# Mutational analysis of a nanobody designed against an archaeal cytidylate kinase

The starting design was a 126-residue nanobody (VHH) that could not be placed with confidence on its target, an archaeal cytidylate kinase. All complexes were predicted, and effects on binding were computed from their interfaces rather than measured.

Target sequence: MIITLTGDLGSGKSTVAKLLSEKLRYKFYSTGSIFRKIAQEEGFSLEEFTKKAETDPGIDQKIDDYQVSIGKTEDGFVLEGRLGFHFIPGSVKVCLRVSGDEAARRIMNDHRVDEKYDSLEEAKEHIEMRRKSEEERYKRLYNIDLEDDSQFDLVINTTKLSIGKVTEKIIKYIEKIKK

Starting nanobody: QVQLQESGGGLVQAGGSLRLSCAASGSTDSILAMGWYRQAPGKEREFVAGIGVNGRTKYADSVKGRFTISRDNAKNTVYLQMNSLKPEDTAVYYCAVPPDGYISGLGTRPDRYAYWGQGTQVTVSS

Predicted structure:
Amino acid sequence: MIITLTGDLGSGKSTVAKLLSEKLRYKFYSTGSIFRKIAQEEGFSLEEFTKKAETDPGIDQKIDDYQVSIGKTEDGFVLEGRLGFHFIPGSVKVCLRVSGDEAARRIMNDHRVDEKYDSLEEAKEHIEMRRKSEEERYKRLYNIDLEDDSQFDLVINTTKLSIGKVTEKIIKYIEKIKK
Amino acid sequence: QVQLQESGGGLVQAGGSLRLSCAASGSTDSILAMGWYRQAPGKEREFVAGIGVNGRTKYADSVKGRFTISRDNAKNTVYLQMNSLKPEDTAVYYCAVPPDGYISGLGTRPDRYAYWGQGTQVTVSS
């Protein structure tokens, strides 16, 4: 079984995907880990490859192609990424949603985020700008509307749920469909 | 369980405005979306507008630019501001919420909804 996990900024998708892969004893992929792996295979440091990606649209294509390839050749993994469900159409497609207020609170409290915001309202504005920018880009490049929940097998509102409870709901769903 | 209460319907002249409200109560924490549907006499119930938990909105083509859906998270209330009303907007307007833990509240199909309000009449004269 292949599970793809996407969702709103601040939904906890990366943390849920890691915990889910651990509980299922599946491999874990992310678009970030794929990027780092391609950089290593091509002989670049991560810093060098990041700068190269700013001017080379072929690097996005390599990340896309990598996702398609593992979807055809591998099994028993969780892929965390915005468009994993599109590149691996045979996957079980999970989407995590969150309210704008809660997303902003989670991002302001996340010490792993380089971006620092002075207020909850500033964080909300930046999340909305990022969402709008991504929506426009994905519509143009792939004709995808990330807000169309009909594309997914399971959609979870995470606003009032812990990481553990979200992961439990996904596992219960997976157990149900294996019948 | 989710309970939905619509309000704000009434009689209005063509070109006028109304604001519909839908208050949700009960088990509201898992709501993915809230939608507005309408049913005119002798017609099937049709999608009007929807709003997701993340603030994303959808509109039927017949109401784009005239109607605006919004949400007050503090009150668990969704609003439908209806401007430039036409006689063909005359219908019973229903608020709806999709089932918990399953697919899509921004879908347009009414069979994807589990909880419905009683409806509020909107009548646009002349």

Residues were numbered sequentially along each chain, without an antibody numbering scheme. Each trial mutated the baseline, the best design up to that point, and was compared with it. All mutations were in the nanobody, whose binding loops are called CDR1, CDR2 and CDR3.

## Trial 1: I103G

I103G removed a branched hydrophobic side chain from CDR3, where the uncertain pose had left contacts undefined. The variant outperformed the starting design in silico and became the baseline. It took a defined pose, with G103 lightly touching target D149, S150 and F152. Glycine's small size and flexibility probably let the loop approach this surface.

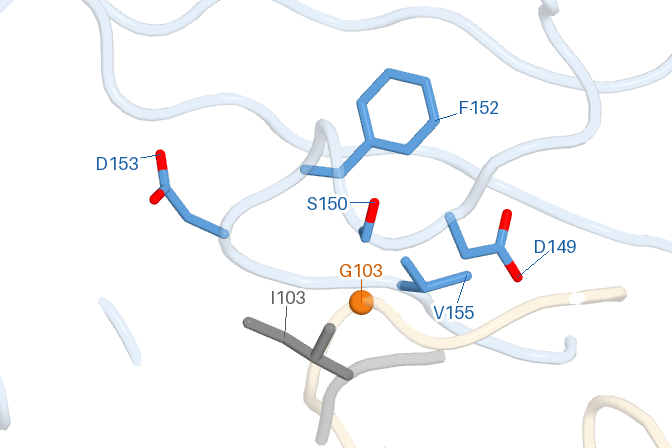
I103G beside target D149, S150, F152, D153 and V155, with the old side chain in gray, the new residue in orange and target residues in blue. Dashes in these pictures mark polar contacts in a single prediction; the text counts only contacts that most of the models share.

## Trial 2: G105R

G105 in CDR3, which grazed target D149, was replaced with arginine. Computed performance was essentially unchanged, and the baseline stood. R105 lay against target D148 and formed a salt bridge with it. An exposed ion pair may only repay the cost of desolvating and ordering a long side chain.

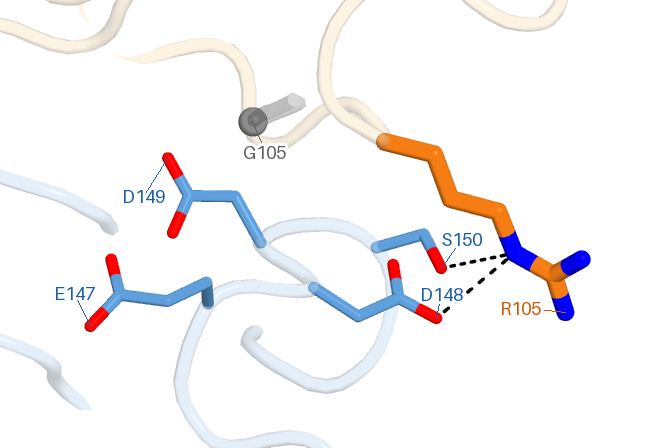
G105R with target E147, D148, D149 and S150.

## Trial 3: D29E and S30D

D29E and S30D altered neighbouring CDR1 residues. D29 had hydrogen-bonded through its backbone to target N157 and formed a closely packed salt bridge with target K160, while S30 only brushed N157. The pair underperformed in silico and was dropped. E29 kept only faint contact with both target residues, and D30 still brushed N157. The longer glutamate may have spoiled the geometry despite conserving the charge, although neither mutation was tested alone.

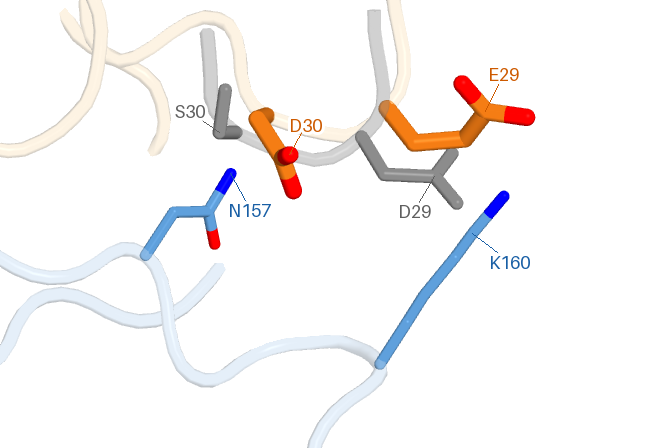
D29E and S30D with target N157 and K160.

## Trial 4: S30G and N54G

Glycine replaced both S30 in CDR1, a marginal neighbour of target N157, and N54 in CDR2, which rested on target D8 and hydrogen-bonded to D8 and E147. This variant underperformed by a wide margin in silico and was discarded. No reliable pose remained. Loss of the N54 hydrogen bonds was a plausible cause, but added flexibility in either loop could have contributed.

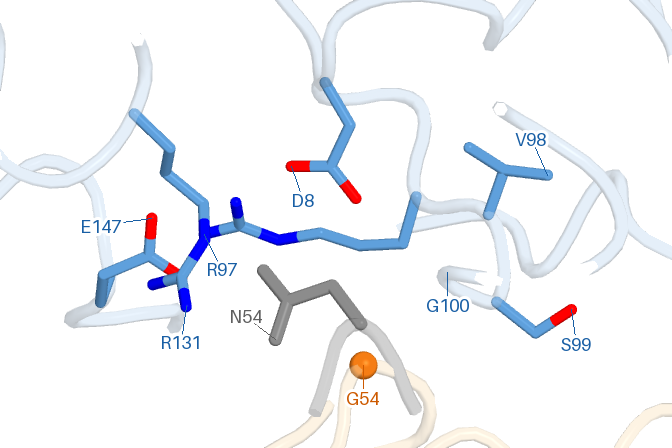
N54G among target residues including D8, R97, R131 and E147.

## Trial 5: S104N

S104N exchanged one small polar residue for another at a CDR3 position that skimmed target D149. The result was about level with the baseline in silico, so serine stayed. Asparagine made the same light contact and apparently added nothing useful.

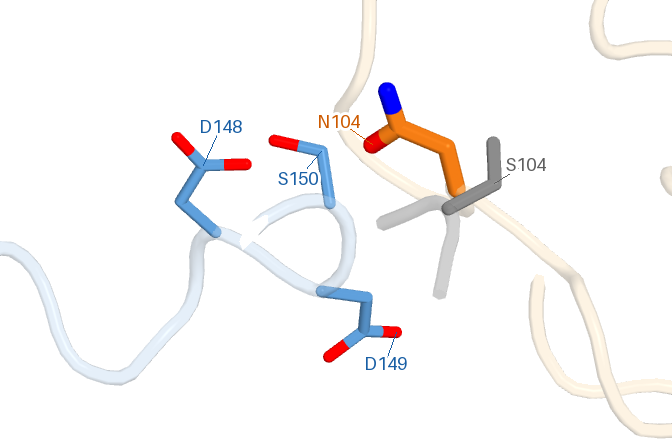
S104N with target D148, D149 and S150.

## Trial 6: S30K, P98I and S104Y

S30K in CDR1 was combined with P98I and S104Y in CDR3. S30 had grazed target N157 and S104 target D149, whereas P98 had no persistent partner. Together the mutations greatly outperformed the baseline in silico, and all three were carried forward.

Their own contacts changed little: K30 still grazed N157, I98 stayed off the target, and Y104 brushed D149 and S150. However, the nanobody's unchanged D100 now packed against target I156 and N157 and hydrogen-bonded to the N157 backbone. This suggested a better-seated CDR3, although no single mutation could be credited.

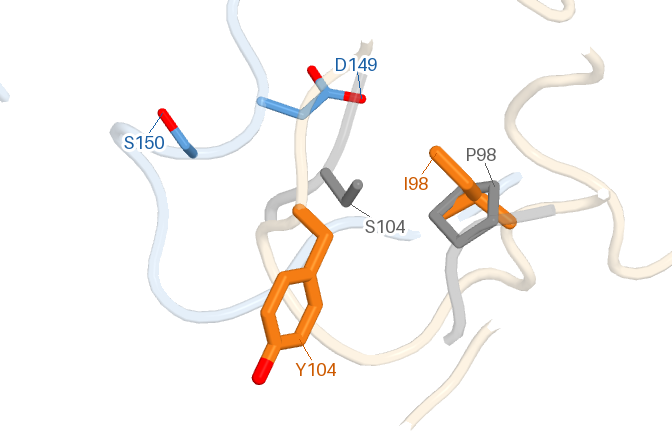
S104Y and P98I with target D149 and S150.

## Trial 7: G103K

Lysine was introduced at G103 in CDR3, which lay in light contact with target D149, S150, F152, D153 and V155. In silico the mutant underperformed, and glycine was retained. K103 found no lasting partner despite the acidic residues in that patch, and nanobody Y102 lost a hydrogen bond to target K176. Room for the loop seemed to matter more here than complementary charge.

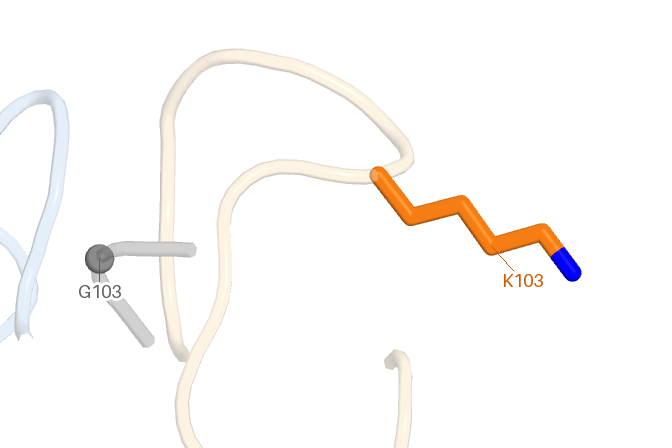
G103K, with the old binder overlaid on the new pose and no target residue near enough to draw.

## Trial 8: G101D and Y102T

G101D and Y102T changed adjacent CDR3 residues. G101 had shared a backbone hydrogen bond with target V155, and Y102 had hydrogen-bonded to target K176. The double mutant underperformed severely in silico and was set aside.

Neither new residue held a contact, and the pose shifted. Nanobody G103 now bonded to the V155 backbone and L106 to target D149, but CDR1 lost the backbone bonds from D29 and I31 to target N157, along with the packing of L32 against target R97. The new arrangement apparently could not compensate for these losses.

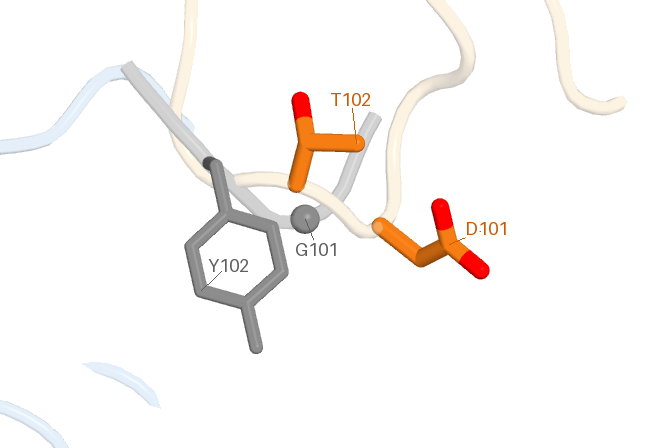
G101D and Y102T, with the old binder overlaid on the new pose and no target residue within drawing range.

## Trial 9: Y102R

Y102, the CDR3 hydrogen-bond partner of target K176, was next changed alone to arginine. Y102R outperformed the baseline in silico and was adopted. R102 bonded instead to the backbone of target F152, while packing was lost between nanobody R56 and target R131 and between nanobody D100 and target N157. Arginine readily donates hydrogen bonds to backbone carbonyls, which may have outweighed those losses.

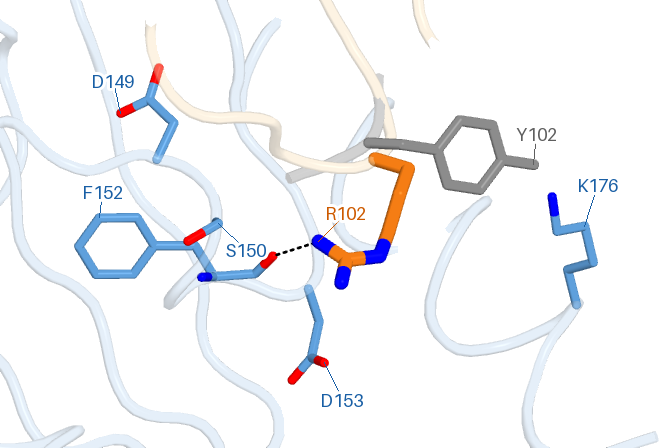
Y102R with target D149, S150, F152, D153 and K176.

## Trial 10: Y104D

Y104D put a short acidic side chain where the CDR3 tyrosine had brushed target D149 and S150. The two designs performed comparably in silico, and tyrosine was kept. D104 made the same glancing contacts, suggesting that an aromatic ring was not essential here.

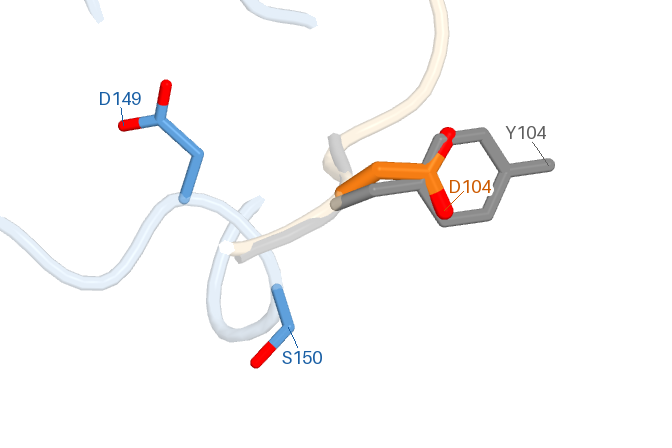
Y104D with target D149 and S150.

## Trial 11: A33I and R112N

A33I in CDR1 and R112N in CDR3 replaced residues with no consistent target contact. The combination outperformed the baseline in silico and took its place. Neither new residue engaged the target, but the salt bridge from nanobody D29 to target K160 reappeared, and nanobody V53 packed against target R97. Nanobody R56 also came near the like-charged R97 and lost a salt bridge to target D145. The benefit was presumably indirect, perhaps through loop shape, and could not be assigned to either mutation.

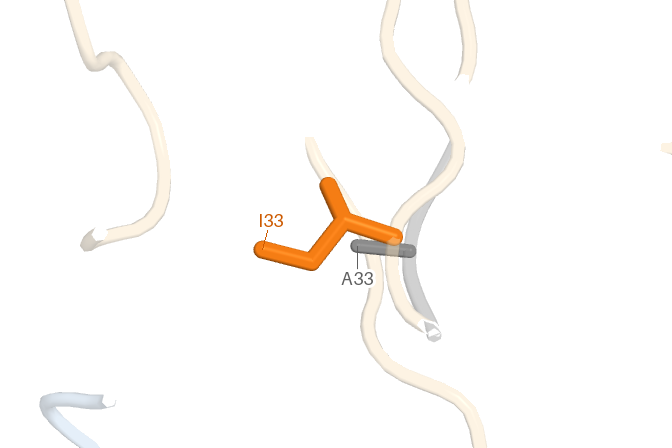
A33I, with no target residue close enough to be shown.

## Trial 12: G101R and G103L

G101R and G103L added large side chains to two CDR3 glycines, which by now formed backbone-to-backbone hydrogen bonds with target V155 and F152, respectively. The variant underperformed heavily in silico and was not retained. It could no longer be placed confidently. Added bulk probably prevented the main chains from meeting, though the share of each mutation was unresolved.

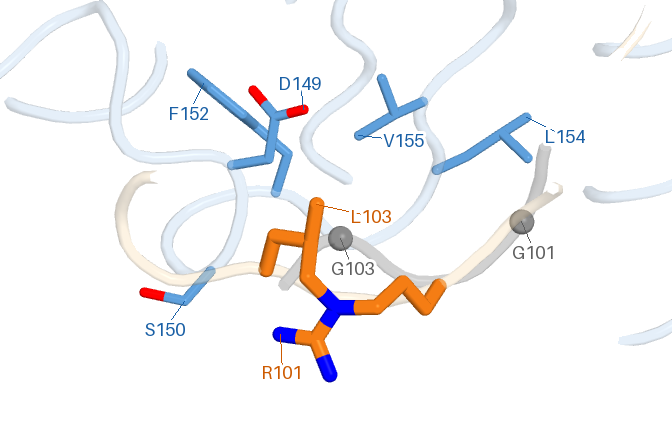
G101R and G103L overlaid on the earlier design's pose, with target D149, S150, F152, L154 and V155.

## Trial 13: Y104S

Y104S restored the original CDR3 serine in place of a tyrosine that lightly touched target D149 and S150. The reversion underperformed in silico, leaving the baseline intact. S104 kept both light contacts, but nanobody R56 lost its salt bridge to target D149 and its bond to the target E147 backbone, moving away from target R97 and pairing with target E135. Local contacts did not explain why serine fell short when aspartate had been tolerated.

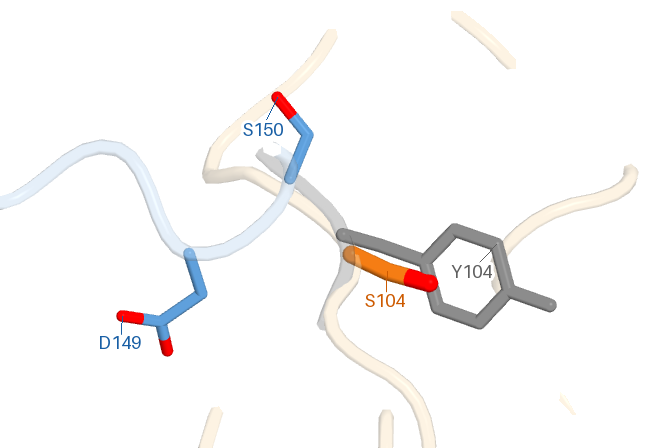
Y104S with target D149 and S150.

## Trial 14: V53I

V53I added one carbon to a CDR2 residue nestled against target R97, V98, S99 and N157. The mutant markedly underperformed in silico, and valine remained. No dependable pose was obtained. Valine probably filled the available space, so that even a conservative enlargement could not be accommodated.

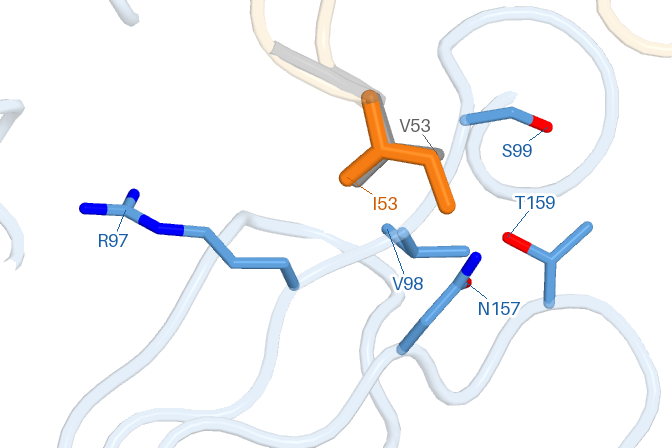
V53I overlaid on the earlier design's pose, with target R97, V98, S99, N157 and T159.

## Trial 15: R56E

R56E reversed a charge in CDR2. R56 had sat near the positive target R97, formed salt bridges with target E147 and D149, and also packed against E147 and hydrogen-bonded to its backbone. The reversal greatly underperformed in silico and was rejected. The complex lost its defined pose, probably because placing glutamate beside two acids cost more than any attraction to R97 could return.

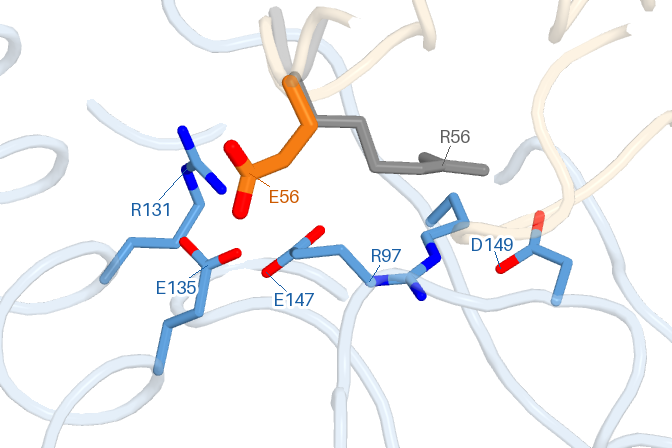
R56E overlaid on the earlier design's pose, with target R97, R131, E135, E147 and D149.

## Trial 16: G103H

Histidine replaced G103, the CDR3 residue whose backbone bonded to that of target F152. In silico, G103H underperformed by a large margin and was not kept. H103 packed against target V155, but the backbone bond disappeared. In CDR2, V53 lost its packing against target R97 and N157, and R56 left R97 and paired with target E135. As with the other large residues tried at position 103, the side chain probably obstructed close approach.

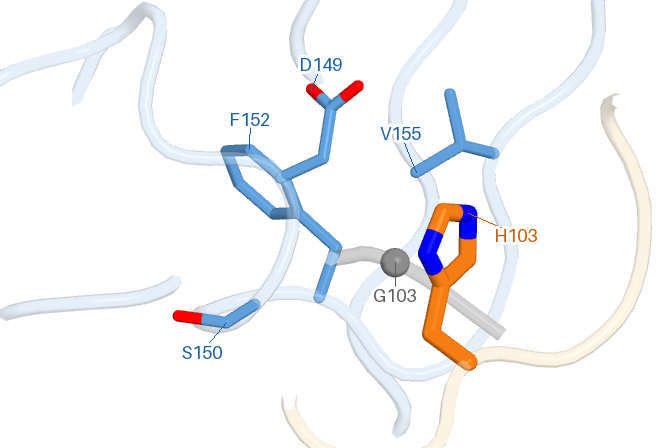
G103H with target D149, S150, F152 and V155.

## The final design: S30K, A33I, P98I, Y102R, I103G, S104Y and R112N

The baseline established in trial 11 was the best design overall. It far outperformed the starting nanobody in silico and had a confidently predicted interface.

Final nanobody: QVQLQESGGGLVQAGGSLRLSCAASGSTDKILIMGWYRQAPGKEREFVAGIGVNGRTKYADSVKGRFTISRDNAKNTVYLQMNSLKPEDTAVYYCAVIPDGRGYGLGTRPDNYAYWGQGTQVTVSS

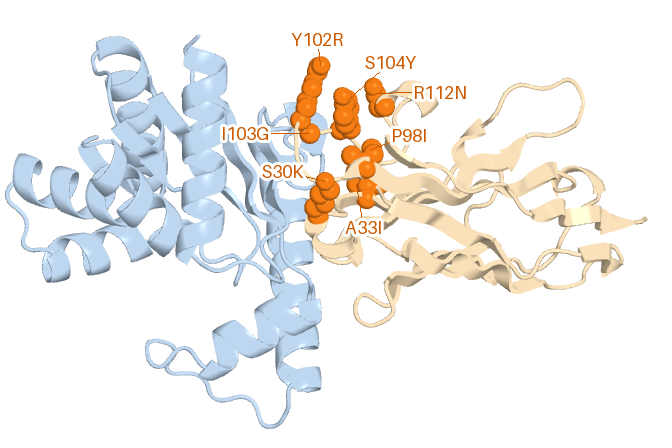
The final complex, with the target in pale blue, the nanobody in pale orange and side chains that differ from the start as orange spheres.

The predictions favored a binder that brought its main chain close to the target segment from F152 to N157. In CDR3, this meant glycines at 101 and 103, bonded to the backbones of target V155 and F152. Beside them, aspartate at 100 packed against target I156 and N157, bonded to the N157 backbone and paired with target K169. In CDR1, the backbones of D29 and I31 also bonded to N157, the short acidic D29 paired with target K160, and hydrophobic L32 lay against target R97, V155 and N157.

In CDR2, the models favored a compact valine at 53, a polar asparagine at 54 for target D8 and E147, and a positive arginine at 56 for target E147 and D149. Away from these main contacts, they preferred arginine to tyrosine at nanobody position 102 and accepted tyrosine or aspartate at 104.

The predictions argued against bulk at 103, enlargement of V53, an acid at 56 and a return to serine at 104. Changes to D29, N54 and G101 also looked unfavorable, although each was tested only alongside another mutation.